# Side-chain changes in a minibinder against bacterial adenylate kinase

Target, bacterial adenylate kinase: MNLIFLGPPGAGKGTVASKLVATAGLEHLSTGDMLREEMKKGTELGKLAKQYIEEGKLVPDSVIIDMVKGRLSKTQAGIMFDGFPRTVAQAEALDAIAKIDAVINLYTTVDVVVERIGGRRLCRQCGAVYNVSWYKEETCEKCGGELYTRADDTEETIRKRFDVYLAETAPLVEYYKAKGLVHDIDANGDIQTKVDAISEIIERVK

Starting binder: DRREAVRELFRELARNLPQYAERFEARVEQVIALAESPDEEALYRDLRAIFSEFPDGDQLVLRLDARVERLRQ

Predicted complex (target, then binder):
Amino acid sequence: MNLIFLGPPGAGKGTVASKLVATAGLEHLSTGDMLREEMKKGTELGKLAKQYIEEGKLVPDSVIIDMVKGRLSKTQAGIMFDGFPRTVAQAEALDAIAKIDAVINLYTTVDVVVERIGGRRLCRQCGAVYNVSWYKEETCEKCGGELYTRADDTEETIRKRFDVYLAETAPLVEYYKAKGLVHDIDANGDIQTKVDAISEIIERVK
Amino acid sequence: DRREAVRELFRELARNLPQYAERFEARVEQVIALAESPDEEALYRDLRAIFSEFPDGDQLVLRLDARVERLRQ
């Protein structure tokens, strides 16, 4: 079972993904973690990727696809892809080595994203995330660290980031819609409702 | 100085990845403000979040992590 997970910044994708991995037994695949692991292990693909990085270049899609192929051969339950593919070219290359069973598209509005990110607070020490909508203290409940707001969490910046995301993602979504694979999930709902809806999709496409 | 380190990082990225140069320039001054306010770990956490929004975000974060490792040696 292979899923692609899409959503704009502020849609809550990370939280939903964490719960799905725990309940569905899927491997959560981040390209960055995969690259880091291969390079740390010193595999042939990891050495090649390290060379591109040391030269200041992007690791080519072909190298990333070869790493993904290795992960597919080892997984028993399948992969939830997060952050890759992000382009149609990457999607076509992925289709050559794997059957994609569903694309989960978390959708929301820019106004919801602005409110969510605008209320966001982070712990300077441990990075725990809070929101003024449900957390009124000025210190982290986990470690006691000071809470702060990122300088780029302004409404203007957030709106630009949301528009860029939609423009960049649209061709990818249309690619998978043409294959009948896209499932739109309202990001604004309760976290368990989203997890349950996606779990039903997972059971249906098995 | 953290400010100069951040500027050097963005210049290097813009040289090697010219398709993103405009986006790097649009964000660099916002990130410089972070370098003056938060501690080092908060700065790097925020840089990771910023880079993750790019199409090749995972690779940009990896380059950031490698640079941070060199500075700490």
């Amino acid at each position: 079972m292979n899923l692609i997970f899409l959503g704009p910044p502020g849609a809550g994708k990370g939280t939903v993904a964490s719960k799905l991995v725990a309940t569905a037994g899927l491997e959560h695949l981040s390209t960055g973690d995969m690259l880091r692991e291969e390079m740390k292990k010193g595999t042939e693909l990891g050495k090649l990727a390290k060379q591109y990085i040391e030269e200041g270049k992007l690791v080519p899609d072909s190298v990333i696809i070869d790493m993904v192929k290795g992960r597919l051969s080892k997984t028993q339950a399948g992969i939830m892809f997060d952050g890759f593919p992000r382009t149609v070219a990457q999607a076509e290359a992925l289709d050559a080595i794997a059957k994609i069973d569903a694309v989960i598209n978390l959708y929301t509005t820019v106004d919801v994203v602005v409110e969510r990110i605008g209320g966001r607070r982070l712990c300077r020490q441990c990075g725990a995330v809070y929101n003024v909508s449900w957390y009124k203290e000025e210190t982290c409940e986990k470690c006691g660290g000071e809470l702060y707001t990122r300088a780029d969490d302004t409404e203007e910046t957030i709106r630009k980031r949301f528009d860029v995301y939609l423009a960049e993602t649209a061709p990818l979504v249309e690619y998978y819609k043409a294959k009948g694979l896209v499932h739109d999930i309202d990001a604004n709902g309760d976290i368990q409702t989203k997890v349950d809806a996606i779990s039903e999709i997972i059971e249906r496409v098995k | 100085d953290r400010r100069e380190a951040v500027r050097e990082l963005f210049r290097e990225l813009a040289r090697n990845l010219p398709q993103y140069a405009e986006r790097f320039e649009a964000r660099v001054e916002q990130v410089i403000a972070l370098a003056e306010s938060p501690d080092e770990e908060a700065l790097y956490r925020d840089l990771r979040a910023i880079f993750s929004e790019f199409p090749d975000g995972d690779q940009l974060v990896l380059r950031l992590d490698a640079r941070v490792e060199r500075l700490r040696q």

Nothing was measured in a laboratory: every structure was predicted, and every effect was judged from the computed interface.

## Round 1: Q59I

Predicted affinity fell sharply with Q59I. In binder helix 4, glutamine had rested against target L58 and V59 and hydrogen-bonded to the V59 backbone. Isoleucine's side chain cannot form that bond, which may be why the variant could not be placed reliably. The starting design remained the running best.

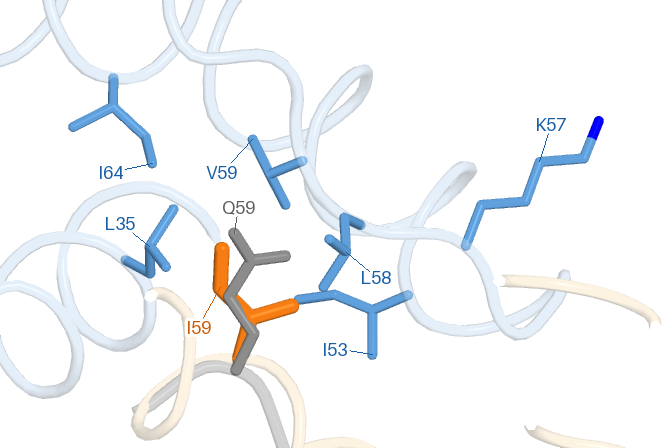
Q59I near target L58 and V59, with the old side chain gray, the new one orange and target residues blue. Dashes in these pictures mark polar contacts in a single prediction; only those that persist from model to model count as bonds in the text.

## Round 2: P55I

P55I, in a binder loop, weakened predicted binding and was dropped. Proline had touched target E168, whereas the variant's placement was uncertain. Proline restricts its backbone, so it may have helped shape the loop.

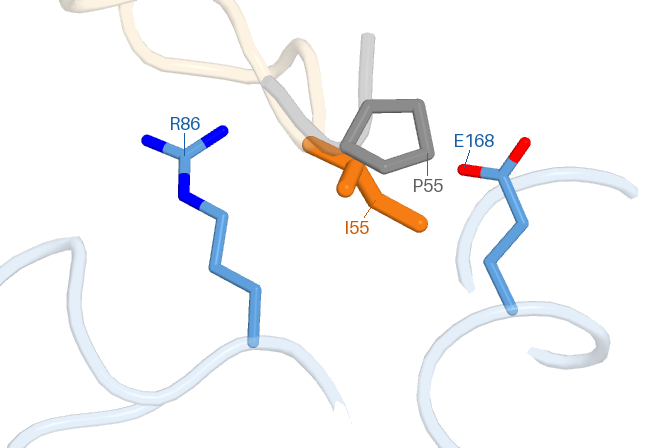
P55I beside target R86 and E168.

## Round 3: A49Y/E53Y

With A49Y/E53Y in helix 3, computed binding went far down, and neither change was kept. Binder A49 had grazed target R150, and binder E53 had formed a salt bridge with target R161. No dependable arrangement emerged afterward. Lost charge or added bulk at either site could have been responsible.

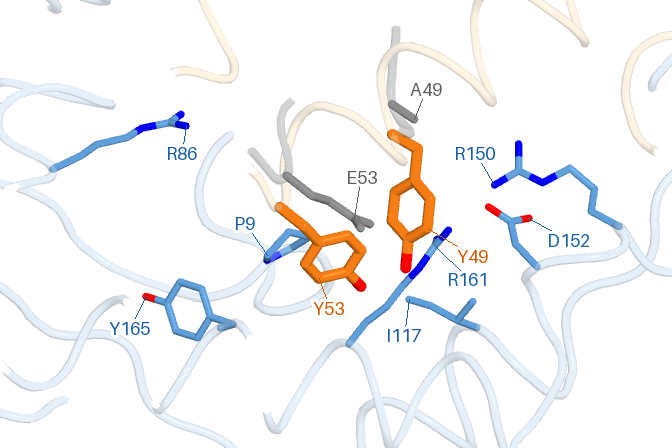
A49Y/E53Y among target R86, R150, D152 and R161.

## Round 4: I50Y/V61T

I50Y/V61T raised predicted affinity and became the running best. In helix 3, tyrosine kept isoleucine's contact with target D152 and also reached R150. In helix 4, threonine's hydroxyl allowed a hydrogen bond to target R36, which valine had only brushed. The binder shifted, its R23 trading target E168 for D152. Neither change could be credited alone.

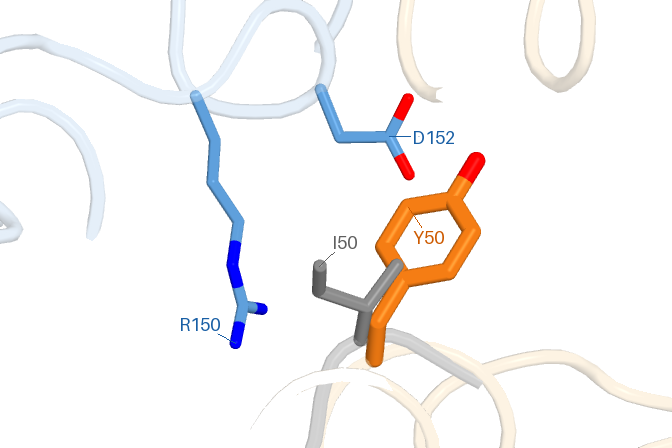
I50Y near target R150 and D152, with the old binder overlaid on the new pose.

## Round 5: R27W/A49D

Predicted binding was much weaker after R27W/A49D, so the pair was discarded. Binder R27, in helix 2, had hydrogen-bonded to target Y148 and lain against R150; tryptophan merely skimmed target R161. Binder D49 gained a salt bridge to target R150, but the binder moved and its R23 lost target D152. The new ion pair apparently could not offset the losses.

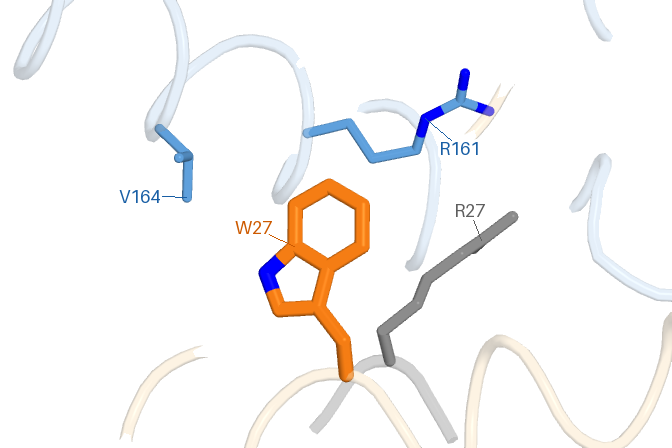
R27W near target R161 and V164, with the old binder overlaid.

## Round 6: R23E

R23E lowered predicted affinity and was not retained. This helix 2 arginine had paired with target D152 while sitting near the positive R161. Glutamate paired with R161 instead, but binder R27 lost its contacts with target Y148 and R150. Relieving a local repulsion seemed to cost more elsewhere.

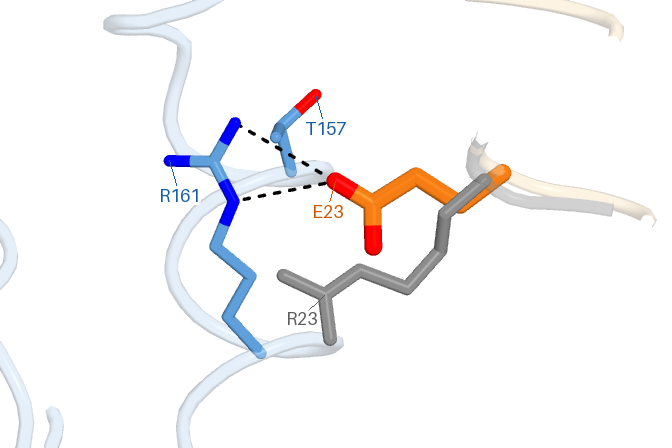
R23E beside target T157 and R161, with the old binder overlaid.

## Round 7: L34W

Computed binding went down steeply with L34W, leaving the running best unchanged. Leucine in helix 2 had touched target C126, whereas tryptophan lay on target A151 and D152. The binder was displaced, its R23 returning to target E168. The large ring may not have fitted leucine's site.

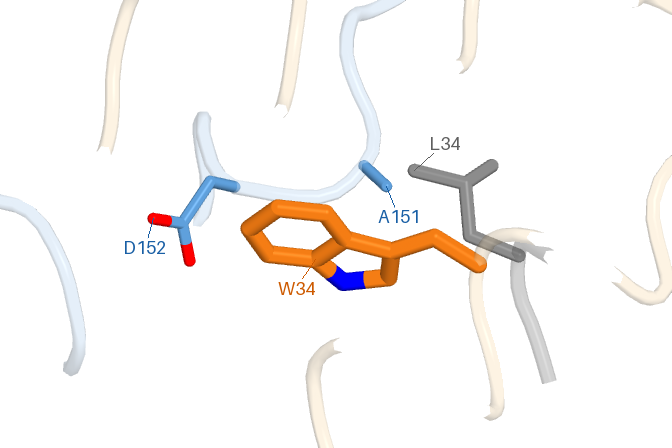
L34W beside target A151 and D152, with the old binder overlaid.

## Round 8: L17F

L17F left predicted affinity about level and was not adopted. Both side chains at this loop position met target L58, although binder Q59 lost its own contact there. The aromatic ring seemed to offer no net advantage.

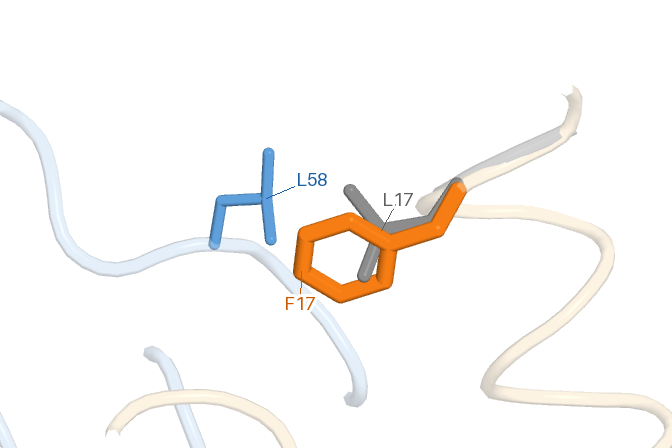
L17F next to target L58.

## Round 9: Y50K

Y50K made predicted binding far weaker and was rejected. Tyrosine had lain against target R150 and D152. Lysine formed a salt bridge with D152 but approached the positive target R161, and in the shifted complex binder R23 lost D152. The two binder cations may have competed for one carboxylate.

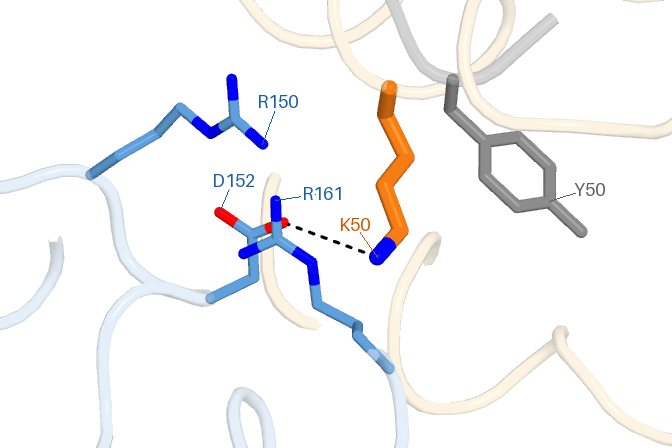
Y50K among target R150, D152 and R161, with the old binder overlaid.

## Round 10: Q30E

Computed binding went up with Q30E, which joined the running best. This helix 2 position kept its contacts with target Y148 and R150 and its hydrogen bond to the A151 backbone, but lost the bond to T149. Binder Y50 also eased away from target D152. The contacts alone did not explain the gain, though a negative charge near R150 may have helped.

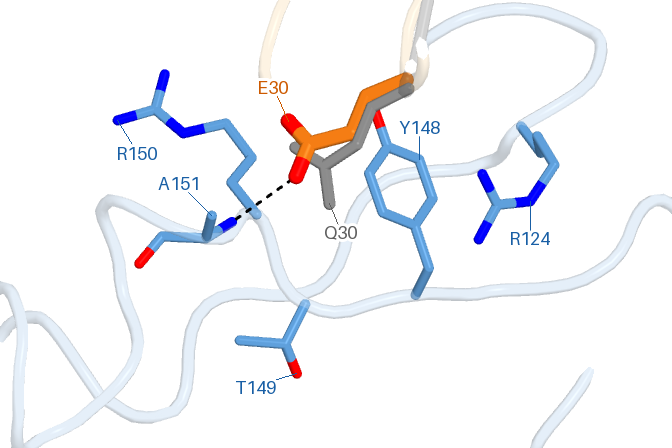
Q30E beside target Y148, T149, R150 and A151.

## Round 11: E30W

E30W brought a large fall in predicted affinity, so glutamate stayed. Tryptophan leaned on target R150 and D152, giving up Y148 and the backbone bond to A151 as the binder moved. The site appeared to suit a slimmer side chain able to accept hydrogen bonds, as both glutamine and glutamate can.

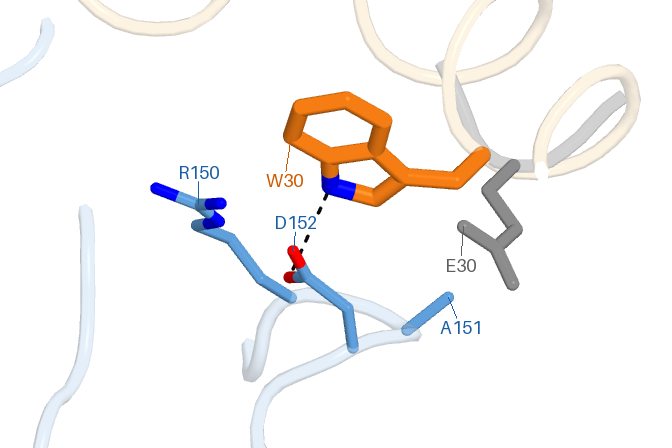
E30W near target R150, A151 and D152, with the old binder overlaid.

## Round 12: Y50L

After Y50L, predicted binding was much weaker, and the change was set aside. Tyrosine had by now only grazed target R150 and D152, yet with leucine, which found no lasting partner, the binder changed position. Such light contacts hardly explained the loss. Together with Y50K, this suggested that tyrosine supported the binder's orientation.

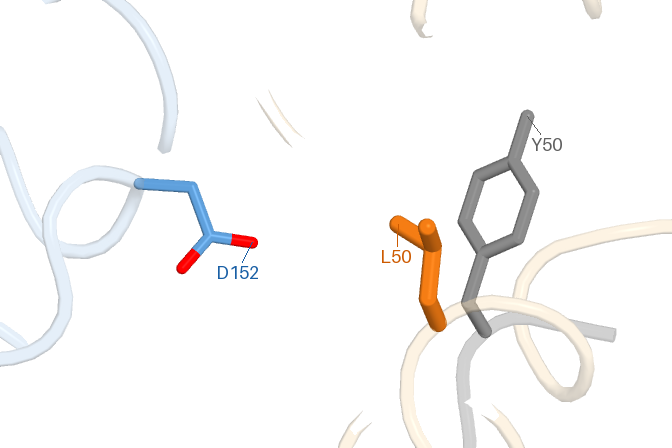
Y50L near target D152, with the old binder overlaid.

## Round 13: D58L

Computed binding held roughly steady with D58L, which was not carried forward. Aspartate in helix 4 had hydrogen-bonded to target T31 and G32, while leucine simply touched T31. Those bonds may have been worth little more than the cost of stripping water from a carboxylate.

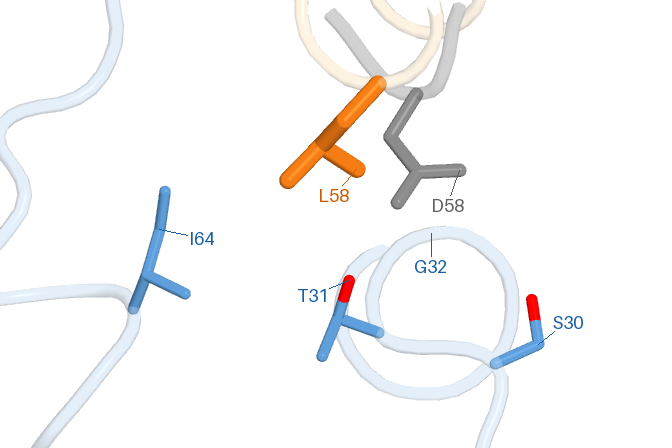
D58L beside target T31 and G32.

## Round 14: L34Y

Predicted affinity fell heavily with L34Y, and leucine was retained. It had sat against target C126 and G127; in the rearranged complex, tyrosine met target A151 and hydrogen-bonded to D152. The parallel with tryptophan suggested that large rings displaced the binder, even when they found new partners.

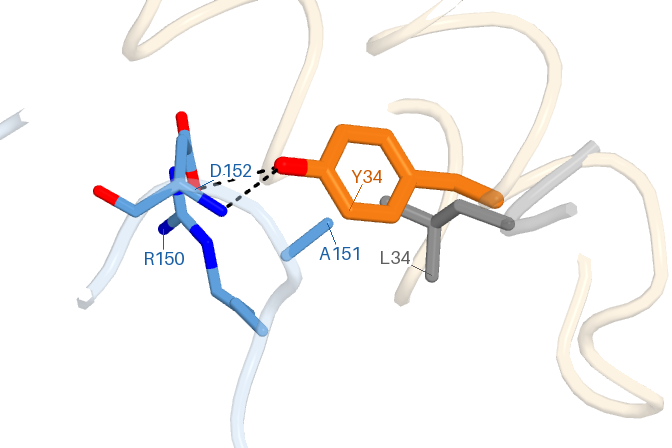
L34Y near target R150, A151 and D152, with the old binder overlaid.

## Round 15: L62Y

L62Y sent computed binding far down and was discarded. Leucine in helix 4 had nestled against target L35, R36 and I53. Tyrosine exchanged L35 for target M39, and the binder shifted. This largely nonpolar patch probably accommodated leucine more readily than a longer ring with a polar tip.

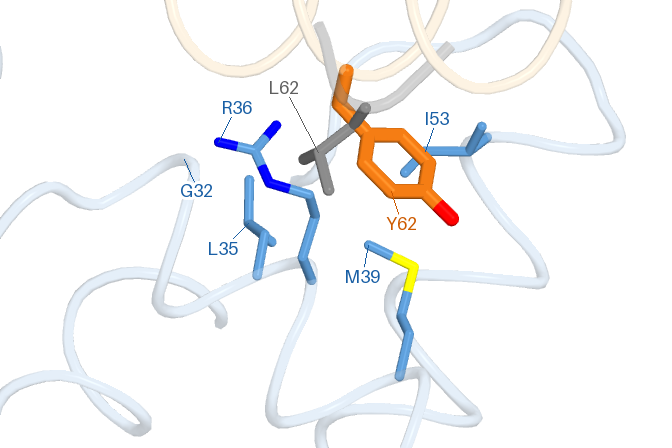
L62Y among target L35, R36, M39 and I53.

## Round 16: R27D

With R27D, predicted binding became far weaker, and the running best stood. Arginine had hydrogen-bonded to target Y148 and touched R150 despite their like charges. Aspartate paired with target K160 instead, as did binder E30 in the altered pose. Like round 5, this hinted that arginine's reach and hydrogen bonding helped position helix 2.

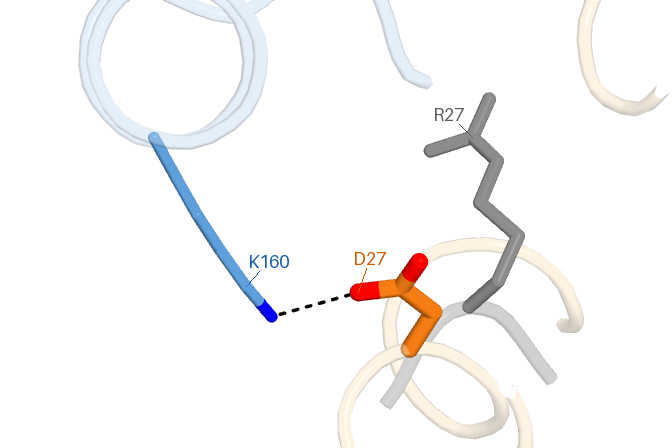
R27D near target K160, with the old binder overlaid.

## Round 17: R63I

Predicted affinity rose with R63I, and the change was kept. Arginine in helix 4 had touched target I53 and L58 and bonded to the K57 backbone; isoleucine fitted against target I53, G56 and K57. Binder N16 gained a hydrogen bond to the target E55 backbone, and binder D56 and Q59 reached target L58 and L35, respectively, although binder T61 lost its bond to target R36. A compact nonpolar side chain may have let the neighboring surfaces settle together.

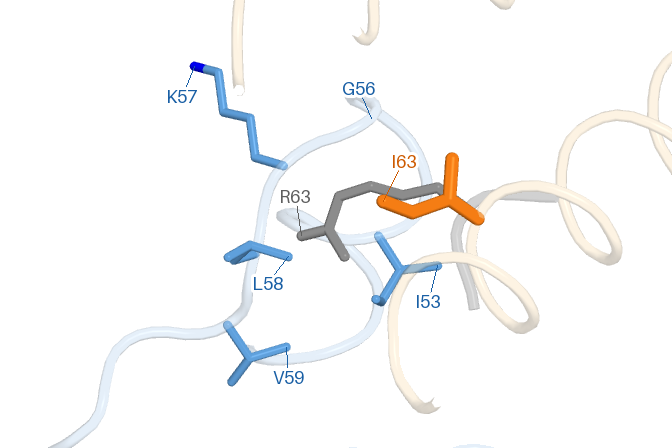
R63I beside target I53, G56, K57 and L58.

## What the target favored

The overall best design carried Q30E/I50Y/V61T/R63I. Its interface was modelled with confidence, and its predicted binding was far stronger than the starting binder's.

Final binder: DRREAVRELFRELARNLPQYAERFEARVEEVIALAESPDEEALYRDLRAYFSEFPDGDQLTLILDARVERLRQ

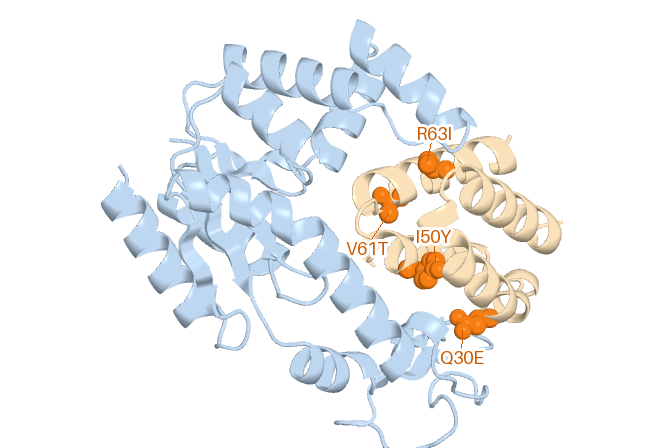
The final complex, with the target pale blue, the binder pale orange and side chains that differ from the start as orange spheres.

The predictions favored a binder that spanned two different surfaces. Against target L35, I53 and G56 through V59, they preferred aliphatic side chains at binder positions 62 and 63, and a glutamine at 59 that could bond to the target backbone. Proline was preferred to isoleucine at binder position 55, while 17 tolerated phenylalanine and 58 tolerated leucine.

Along target Y148 through D152, they favored long, charged side chains on binder helix 2: R23 for a salt bridge, and R27 and E30 for hydrogen bonds. Nearby, binder L34 suited target C126 and G127. Binder Y50 outperformed lysine and leucine despite making little direct contact in the end.

The predictions disfavored large aromatic rings at binder positions 30, 34 and 62, and charge reversals at 23 and 27. A new salt bridge or hydrogen bond was no assurance of higher predicted affinity, particularly when the binder shifted and gave up contacts elsewhere.